Mutating a nanobody against a ribonuclease P protein

Target, the ribonuclease P protein component from Candidatus Wildermuthbacteria (possibly one domain of it): MLPRIHRLKKKKDFDVVFKGKKGAEEDGLVFRFVPNKLEYGRFGFVIGKNVSSRATVRNLVRRRLSALVRKHALEEKYWIDGIFVAKPGLELKKNKELEEIMIRLVKKIGLPQGAA

Starting nanobody: QVQLVETGGGLVQPGGSLKLSCAASGSILYLYSMGWYRQAPGKQRELVATMDNLGSTKSEDSVKGRFTISRDNAKNTVYLQMNSLKPEDTAVYYCNAEELYNGENDYWGQGTQVTVSS

The predicted pose of the binder on its target:
Amino acid sequence: MLPRIHRLKKKKDFDVVFKGKKGAEEDGLVFRFVPNKLEYGRFGFVIGKNVSSRATVRNLVRRRLSALVRKHALEEKYWIDGIFVAKPGLELKKNKELEEIMIRLVKKIGLPQGAA
Amino acid sequence: QVQLVETGGGLVQPGGSLKLSCAASGSILYLYSMGWYRQAPGKQRELVATMDNLGSTKSEDSVKGRFTISRDNAKNTVYLQMNSLKPEDTAVYYCNAEELYNGENDYWGQGTQVTVSS
């Protein structure tokens, strides 16, 4: 689970990311982002009812994506505000598949590393 | 904090068309996933069509090829174009806005009746 300072929570912050229109998609996982002026990353996760009408399923997908962000230290590596958006079918992916999708997606985008 | 008002329902013959409108009181662009639902007498409310915050749309199998969701950003309005209507489409149709940045809030309109009868 991401620490609170690494979670994108405010309406205006989500709006800024989506208005920026930067991003990519890989196998049903969309990533949108903007650079920020913080020296760390913040991440949000969007799983709509088009993925599942069941809140328990949507929350599980959110938790799995959040855990993968932390596993790969994306919040430490990149100085961005980023949002992962799930499309229908993503809830059916195994953990290994989901991880591979996220890694390919991040690599495809080529985000600049902000490490000291 | 979004108020939704559906219009465009009515009585129509089988094979006819209707276009439903859902006017929103606040900006629905980017921060909301929009949907049309329907509820027939004695049945559970069911999803009909969705538009995610990125503009991607989906119509459910029961209405595939006949119903299309669309949006007019300038009017802050979402539409459901309903073609080749069948008696089975008779229901109250509801507009829904799912708040994406918070994940928990849904906003619903009051519904508009669609009746398909000869």

The target site spans helical residues (Lys11, Phe14, Asp15, Phe18, Lys19), strand residues (Val30, Arg32, Val46, Val85, Ala86) and loops (Lys9, Lys10, Lys49 to Ser53, Lys87, Pro88). Both chains are numbered sequentially, not by an antibody scheme.

Every structure here is a model, and every binding effect is predicted from such models rather than measured. Each candidate mutates the nanobody and is compared with the parent sequence, the best design up to that point. The first parent is the starting nanobody, which has no reliable modelled pose.

Candidate 1. Problem: Is Leu54Tyr, in CDR2, expected to increase affinity for the target? Solution: No; a decrease is expected. Tyrosine replaces a branched aliphatic side chain with a larger, hydroxyl-bearing ring. Neither version docks convincingly, so contacts cannot explain the difference. Leu54 stays.

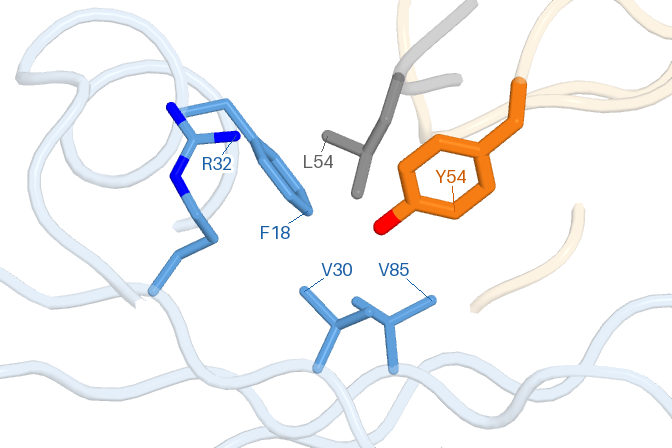
Leu54Tyr with target Phe18, Val30, Arg32 and Val85; in the close-ups, the old side chain is gray, the new one orange and the target's residues blue. Throughout, dashed lines are the polar contacts of just the one model drawn; some don't hold up in repeat predictions, and the text doesn't count them.

Candidate 2. Problem: After Tyr101Trp, in CDR3, how well is this binder predicted to bind? Solution: Probably far better than before. A credible pose emerges, with Trp101 resting against target Lys10, Lys11 and Phe14. The broad indole ring suits both an aromatic neighbor and the long carbon stems of lysines, and may anchor the loop where tyrosine cannot. This becomes the parent sequence.

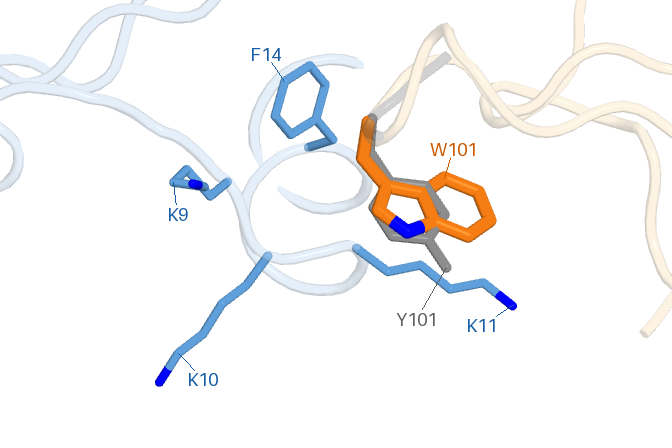
Tyr101Trp with target Lys9, Lys10, Lys11 and Phe14.

Candidate 3. Problem: What is the predicted verdict on Ser56Lys, in CDR2: a help, a hindrance or neither? Solution: A large hindrance. Ser56 lies against target Lys87, whereas the lysine variant has no dependable pose. A long, positive side chain beside another lysine plausibly brings repulsion and crowding. Ser56 stays.

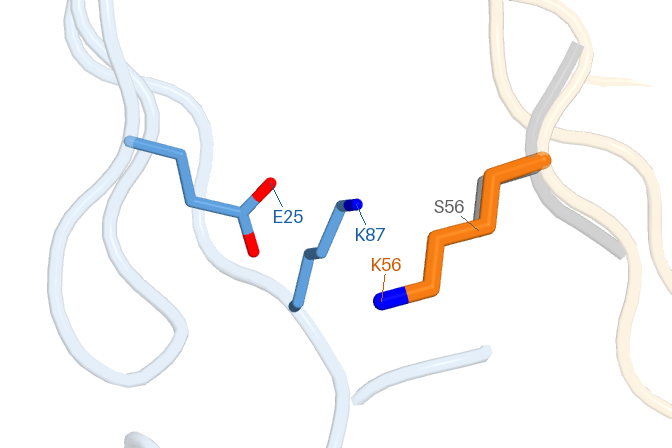
Ser56Lys, with the variant laid onto the earlier design's pose, beside target Glu25 and Lys87.

Candidate 4. Problem: Say whether Leu100Tyr, in CDR3, raises predicted binding. Solution: It doesn't; it lowers it sharply. Leu100 makes a hydrophobic contact with target Val46, and with tyrosine the model no longer settles on a pose. A rigid ring with a polar tip may fit this nonpolar spot poorly. The parent keeps Leu100.

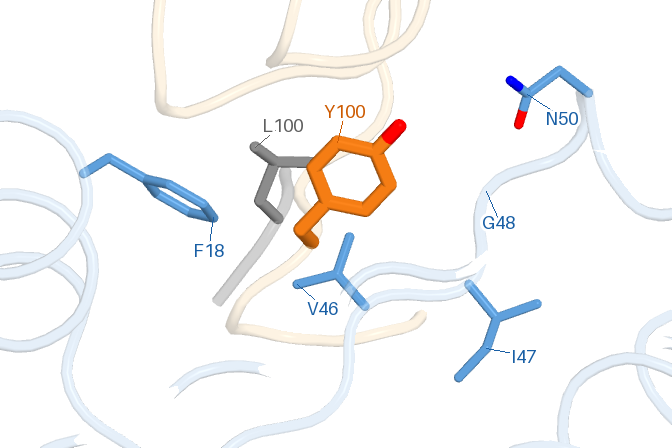
Leu100Tyr with target Phe18, Val46, Ile47, Gly48 and Asn50.

Candidate 5. Problem: True or false: the Leu31Thr variant, altered in CDR1, is predicted to bind less tightly than the parent sequence. Solution: False; predicted binding is roughly equal. Leu31 sits against target Lys11, Phe14 and Asp15. Threonine keeps those contacts and adds a hydrogen bond to Lys11, which may offset its smaller nonpolar surface. With no clear gain, the mutation is not carried forward.

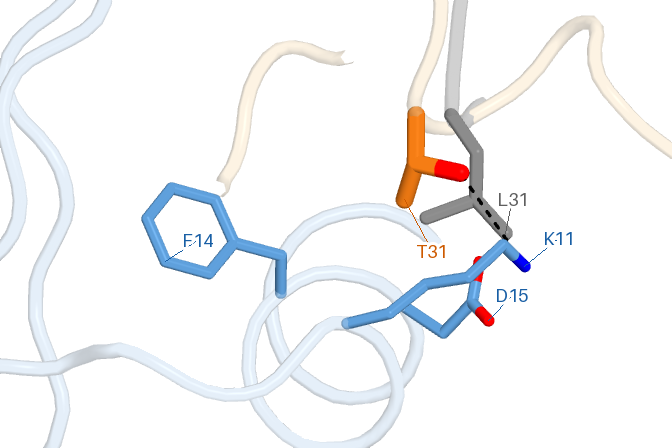
Leu31Thr with target Lys11, Phe14 and Asp15.

Candidate 6. Problem: Is Asn53Met, in CDR2, expected to increase affinity? Solution: No; a decrease is expected. Asn53 touches target Phe18, and the longer, nonpolar methionine reaches Val46 as well. Elsewhere, binder Ser27 gains a hydrogen bond to target Lys11, binder Leu54 meets target Arg32, and binder Glu98 forms a salt bridge with target Arg58. Binder Leu31, however, loses target Phe14. That loss may matter, but the contacts give no clear explanation. Asn53 stays.

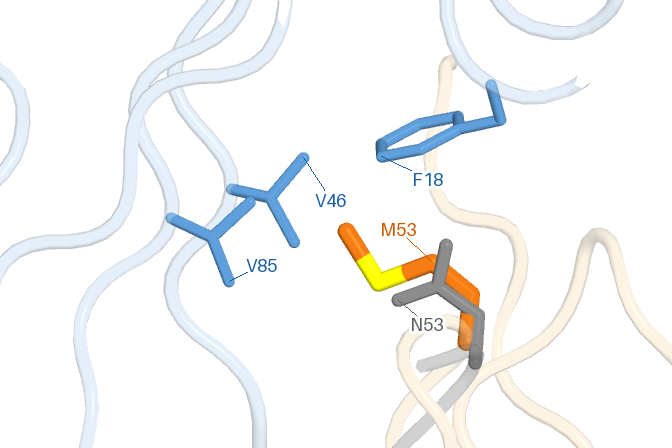
Asn53Met with target Phe18, Val46 and Val85.

Candidate 7. Problem: After Trp101Ala, in CDR3, how well is the binder expected to bind? Solution: Probably far less well. A methyl group cannot cover the surface that tryptophan occupies on target Lys10, Lys11 and Phe14, and the pose becomes uncertain. Together with the tyrosine result, this suggests that the large indole is an anchor. Trp101 is retained.

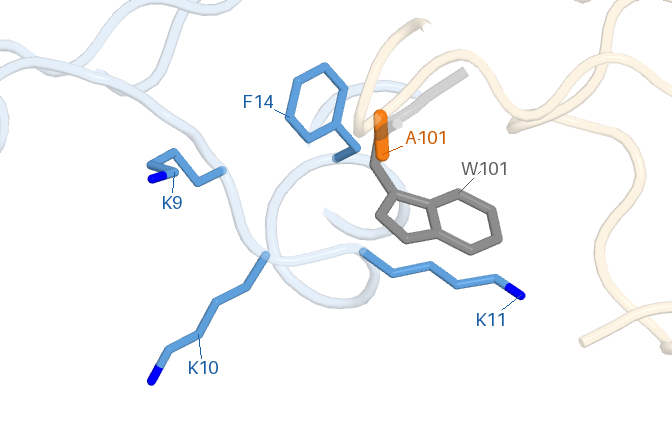
Trp101Ala with target Lys9, Lys10, Lys11 and Phe14.

Candidate 8. Problem: Is Glu98Asp, in CDR3, predicted to help, hinder or do neither? Solution: It is a predicted hindrance. Glu98 only grazes target Gly48, Lys49 and Arg58. Aspartate, with the same charge on a shorter arm, lies against Lys49 and hydrogen-bonds to its backbone. The closer contact does not explain the decline, though a new hydrogen bond need not repay the cost of taking a charge out of water. Glu98 stays.

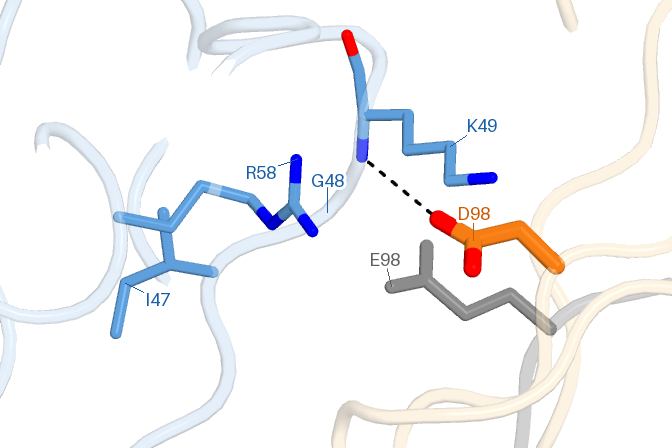
Glu98Asp with target Ile47, Gly48, Lys49 and Arg58.

Candidate 9. Problem: Say whether Lys58Arg, in the binder's CDR2, raises predicted binding. Solution: It does, by a large margin. The lysine rests on target Pro88, while the arginine lies against target Asn50. Both are positive, so the gain probably comes from shape: arginine's flat guanidinium group is well suited to lying alongside an amide. This candidate, carrying Tyr101Trp+Lys58Arg, is the new parent sequence.

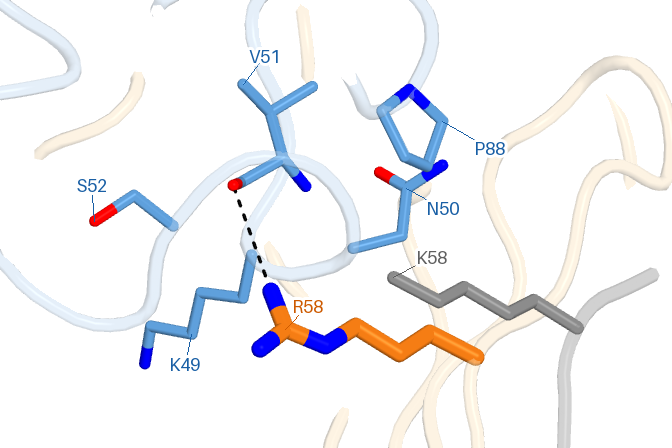
Lys58Arg with target Lys49, Asn50, Val51, Ser52 and Pro88.

Candidate 10. Problem: True or false: the CDR3 variant Leu100Phe is predicted to bind less tightly than the parent sequence. Solution: True, and by a lot. In this parent, Leu100 nestles against target Phe14, Phe18 and Val46, and phenylalanine touches the same residues. The contacts alone do not explain the drop. Since tyrosine also fares badly, ring bulk is a likelier cause than its hydroxyl. Leu100 stays.

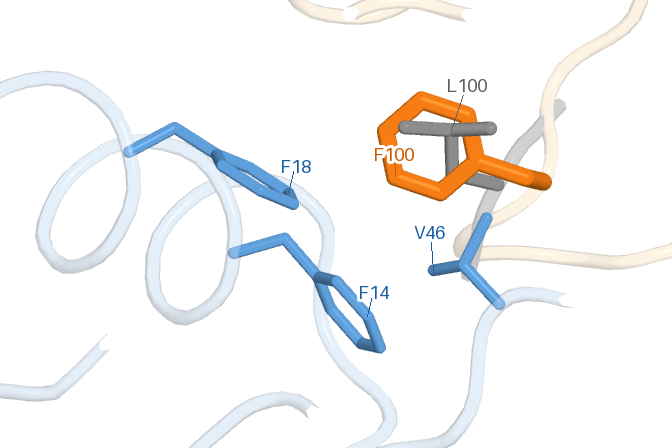
Leu100Phe with target Phe14, Phe18 and Val46.

Candidate 11. Problem: Is Leu100Trp, at the same position, expected to increase affinity? Solution: No; a large decrease is expected. Leucine's fit against target Phe14, Phe18 and Val46 gives way to a complex with no trustworthy pose. The patch seems too confined for aromatic rings, even though tryptophan does well one position along. The parent is unchanged.

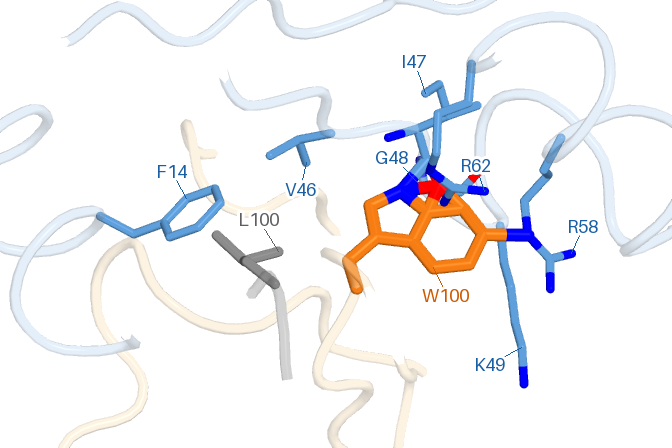
Leu100Trp with target Phe14, Val46, Ile47, Gly48, Lys49, Arg58 and Arg62.

Candidate 12. Problem: After Leu31Ala, in CDR1, how does predicted binding compare? Solution: It is probably weaker than before. Alanine scarcely reaches target Lys11, Phe14 and Asp15, all of which leucine contacts. Binder Tyr32 moves against Lys11, apparently without making up the loss. Given the threonine result, this position seems to need enough side chain to reach the helix. Leu31 stays.

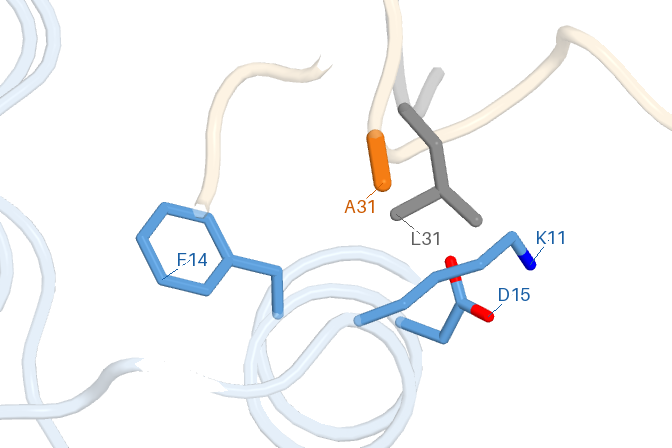
Leu31Ala with target Lys11, Phe14 and Asp15.

Candidate 13. Problem: What is the predicted verdict on Thr50Tyr, in CDR2: help, hindrance or neither? Solution: A major hindrance. Binder Thr50 lies against target Lys49 and Asn50 and hydrogen-bonds to the Asn50 backbone; tyrosine keeps only a packing contact with Asn50. Binder Tyr37 and Ser56 lose their hydrogen bonds to Lys49 and Asn50, respectively, and binder Leu54 leaves target Val85. Lys49 gains packing and a backbone hydrogen bond with binder Glu98, plus a salt bridge with binder Asp106. These evidently fall short, suggesting that the ring disrupts a close-fitting polar network. Thr50 stays.

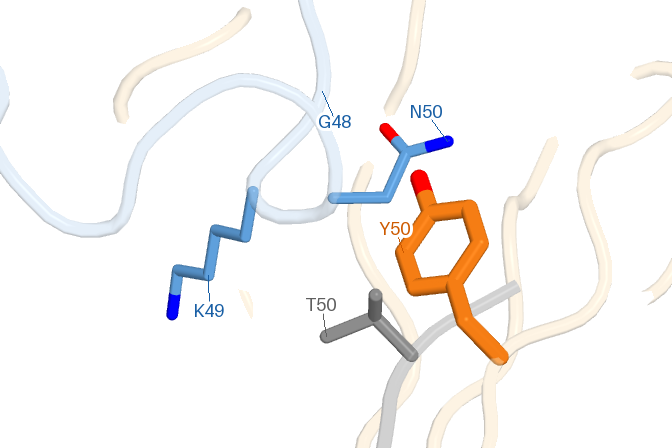
Thr50Tyr with target Gly48, Lys49 and Asn50.

Candidate 14. Problem: Say whether Ser56Asn, in CDR2, raises predicted binding. Solution: It doesn't; predicted binding is about flat. Serine hydrogen-bonds to target Asn50, while asparagine bonds to it through the binder's backbone and also touches target Lys87. A compact, neutral, polar residue seems acceptable here, unlike lysine. The parent keeps Ser56.

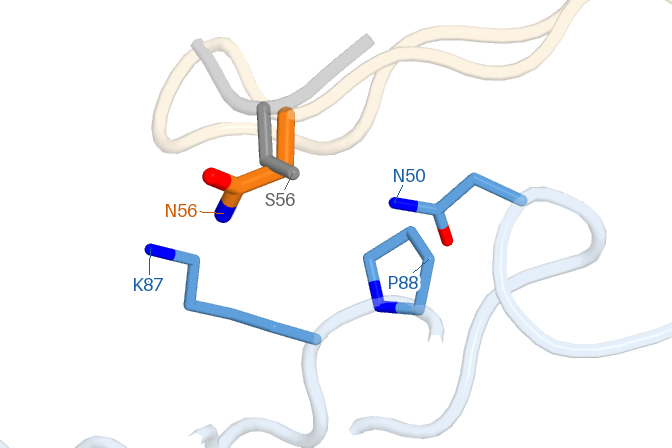
Ser56Asn with target Asn50, Lys87 and Pro88.

Candidate 15. Problem: True or false: the CDR3 variant Leu100Ile is predicted to bind less tightly than the parent sequence. Solution: False; it is predicted to bind more tightly. Isoleucine meets the same target residues, Phe14, Phe18 and Val46, while binder Asn53 loses touch with Phe18. No added contact accounts for the gain. Isoleucine matches leucine in size but branches nearer the backbone, which may improve the fit without the bulk of a ring. The parent sequence now includes Ile100.

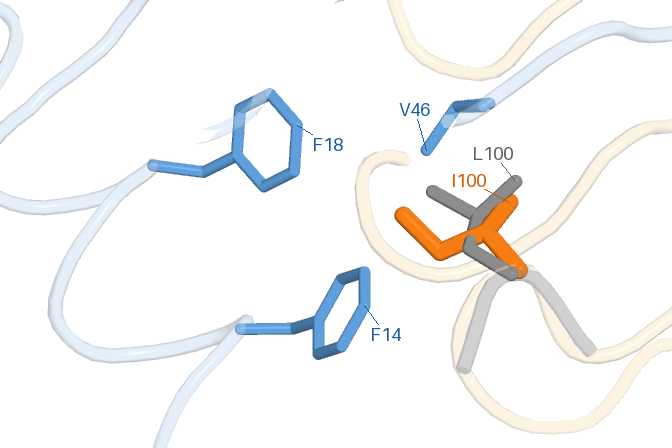
Leu100Ile with target Phe14, Phe18 and Val46.

Candidate 16. Problem: Is Tyr32Gln, in CDR1, expected to increase affinity? Solution: No; a steep decrease is expected. Tyr32 only brushes target Lys11. With glutamine the pose shifts, and the new residue touches target Val46 and hydrogen-bonds to target Arg62 and the Ile47 backbone. Binder Ser27 gains a hydrogen bond to target Asp15. Binder Tyr30 packs against and bonds to Lys11 but leaves target Phe18, and binder Leu31 loses target Lys11 and Phe14. Tyr32 may therefore hold CDR1 in position despite its slight direct contact. It stays.

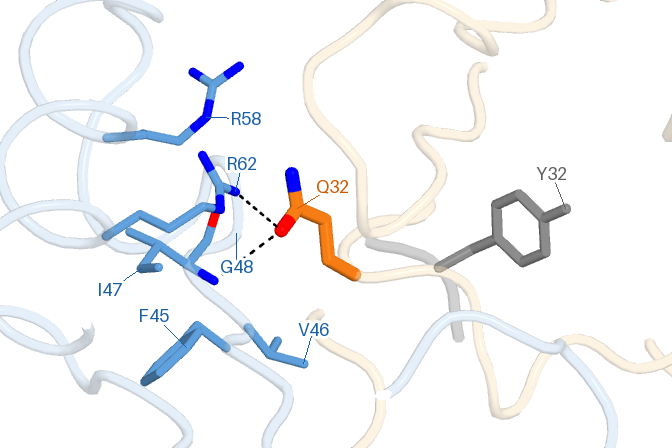
Tyr32Gln, with the old binder laid onto the new pose, beside target Phe45, Val46, Ile47, Gly48, Arg58 and Arg62.

Candidate 17. Problem: After Leu54Phe, in CDR2, how well is the binder predicted to bind? Solution: Probably far less well. Leucine fits against target Phe18, Val30 and Val85. Phenylalanine keeps Phe18 and Val85 but trades Val30 for the charged Arg32, and binder Ser56 loses its backbone hydrogen bond to target Asn50. With tyrosine also unfavorable, a ring here seems too bulky and may displace the loop. Leu54 stays.

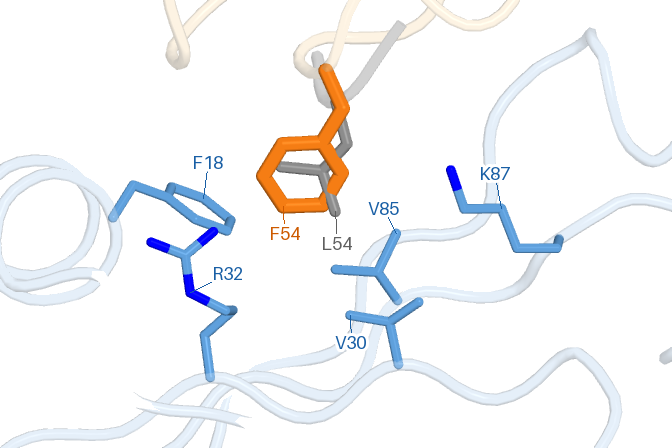
Leu54Phe with target Phe18, Val30, Arg32, Val85 and Lys87.

Candidate 18. Problem: Is Leu31Arg, in CDR1, a predicted help, a hindrance or neither? Solution: A hindrance. Arginine touches target Asp15 and forms a salt bridge with it, but gives up leucine's packing on target Lys11 and Phe14 and brings its positive charge close to Lys11. Repulsion and lost packing probably outweigh the ion pair. Leu31 stays.

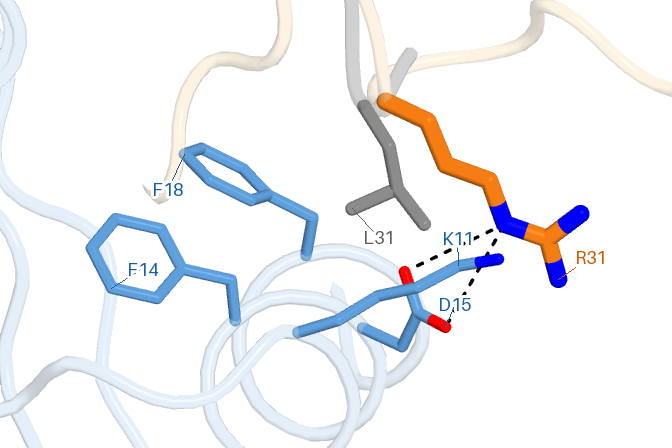
Leu31Arg with target Lys11, Phe14, Asp15 and Phe18.

The best design overall is candidate 15, carrying Tyr101Trp+Lys58Arg+Leu100Ile. It has a confidently modelled interface and is predicted to bind far better than the starting nanobody.

Final sequence: QVQLVETGGGLVQPGGSLKLSCAASGSILYLYSMGWYRQAPGKQRELVATMDNLGSTRSEDSVKGRFTISRDNAKNTVYLQMNSLKPEDTAVYYCNAEEIWNGENDYWGQGTQVTVSS

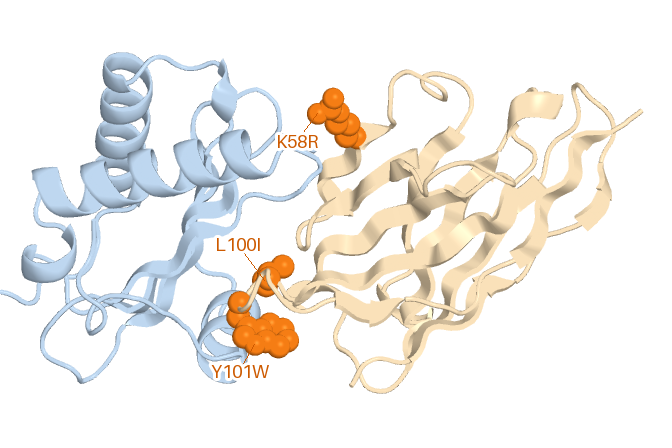
The whole final complex, with the target pale blue, the binder pale orange and the side chains that differ from the start as orange spheres.

On the target's helix and neighboring strands, the predictions favor closely matched hydrophobic side chains. Binder position 101 needs tryptophan's broad ring against target Lys10, Lys11 and Phe14. Position 100 prefers isoleucine, then leucine, against target Phe14, Phe18 and Val46, and position 54 prefers leucine against target Phe18, Val30 and Val85. Position 31 takes leucine or threonine against target Lys11, Phe14 and Asp15. Binder Tyr30, never varied, hydrogen-bonds to Asp15 and packs against it, Phe18 and Lys19.

At the target's Lys49–Asn50 loop, the predictions favor a polar network. Binder Thr50, Asp52 and Ser56 hydrogen-bond to Asn50, binder Arg58 lies against it, and framework Tyr37 bonds to Lys49. Asp52 and Tyr37 are untested, and asparagine is tolerated at position 56.

The predictions disfavor aromatic rings at binder positions 50, 54 and 100, alanine at 31 or 101, and positive charges at 31 or 56, beside target lysines. They also favor keeping binder Tyr32, Asn53 and Glu98, whose tested replacements add contacts yet lower predicted binding.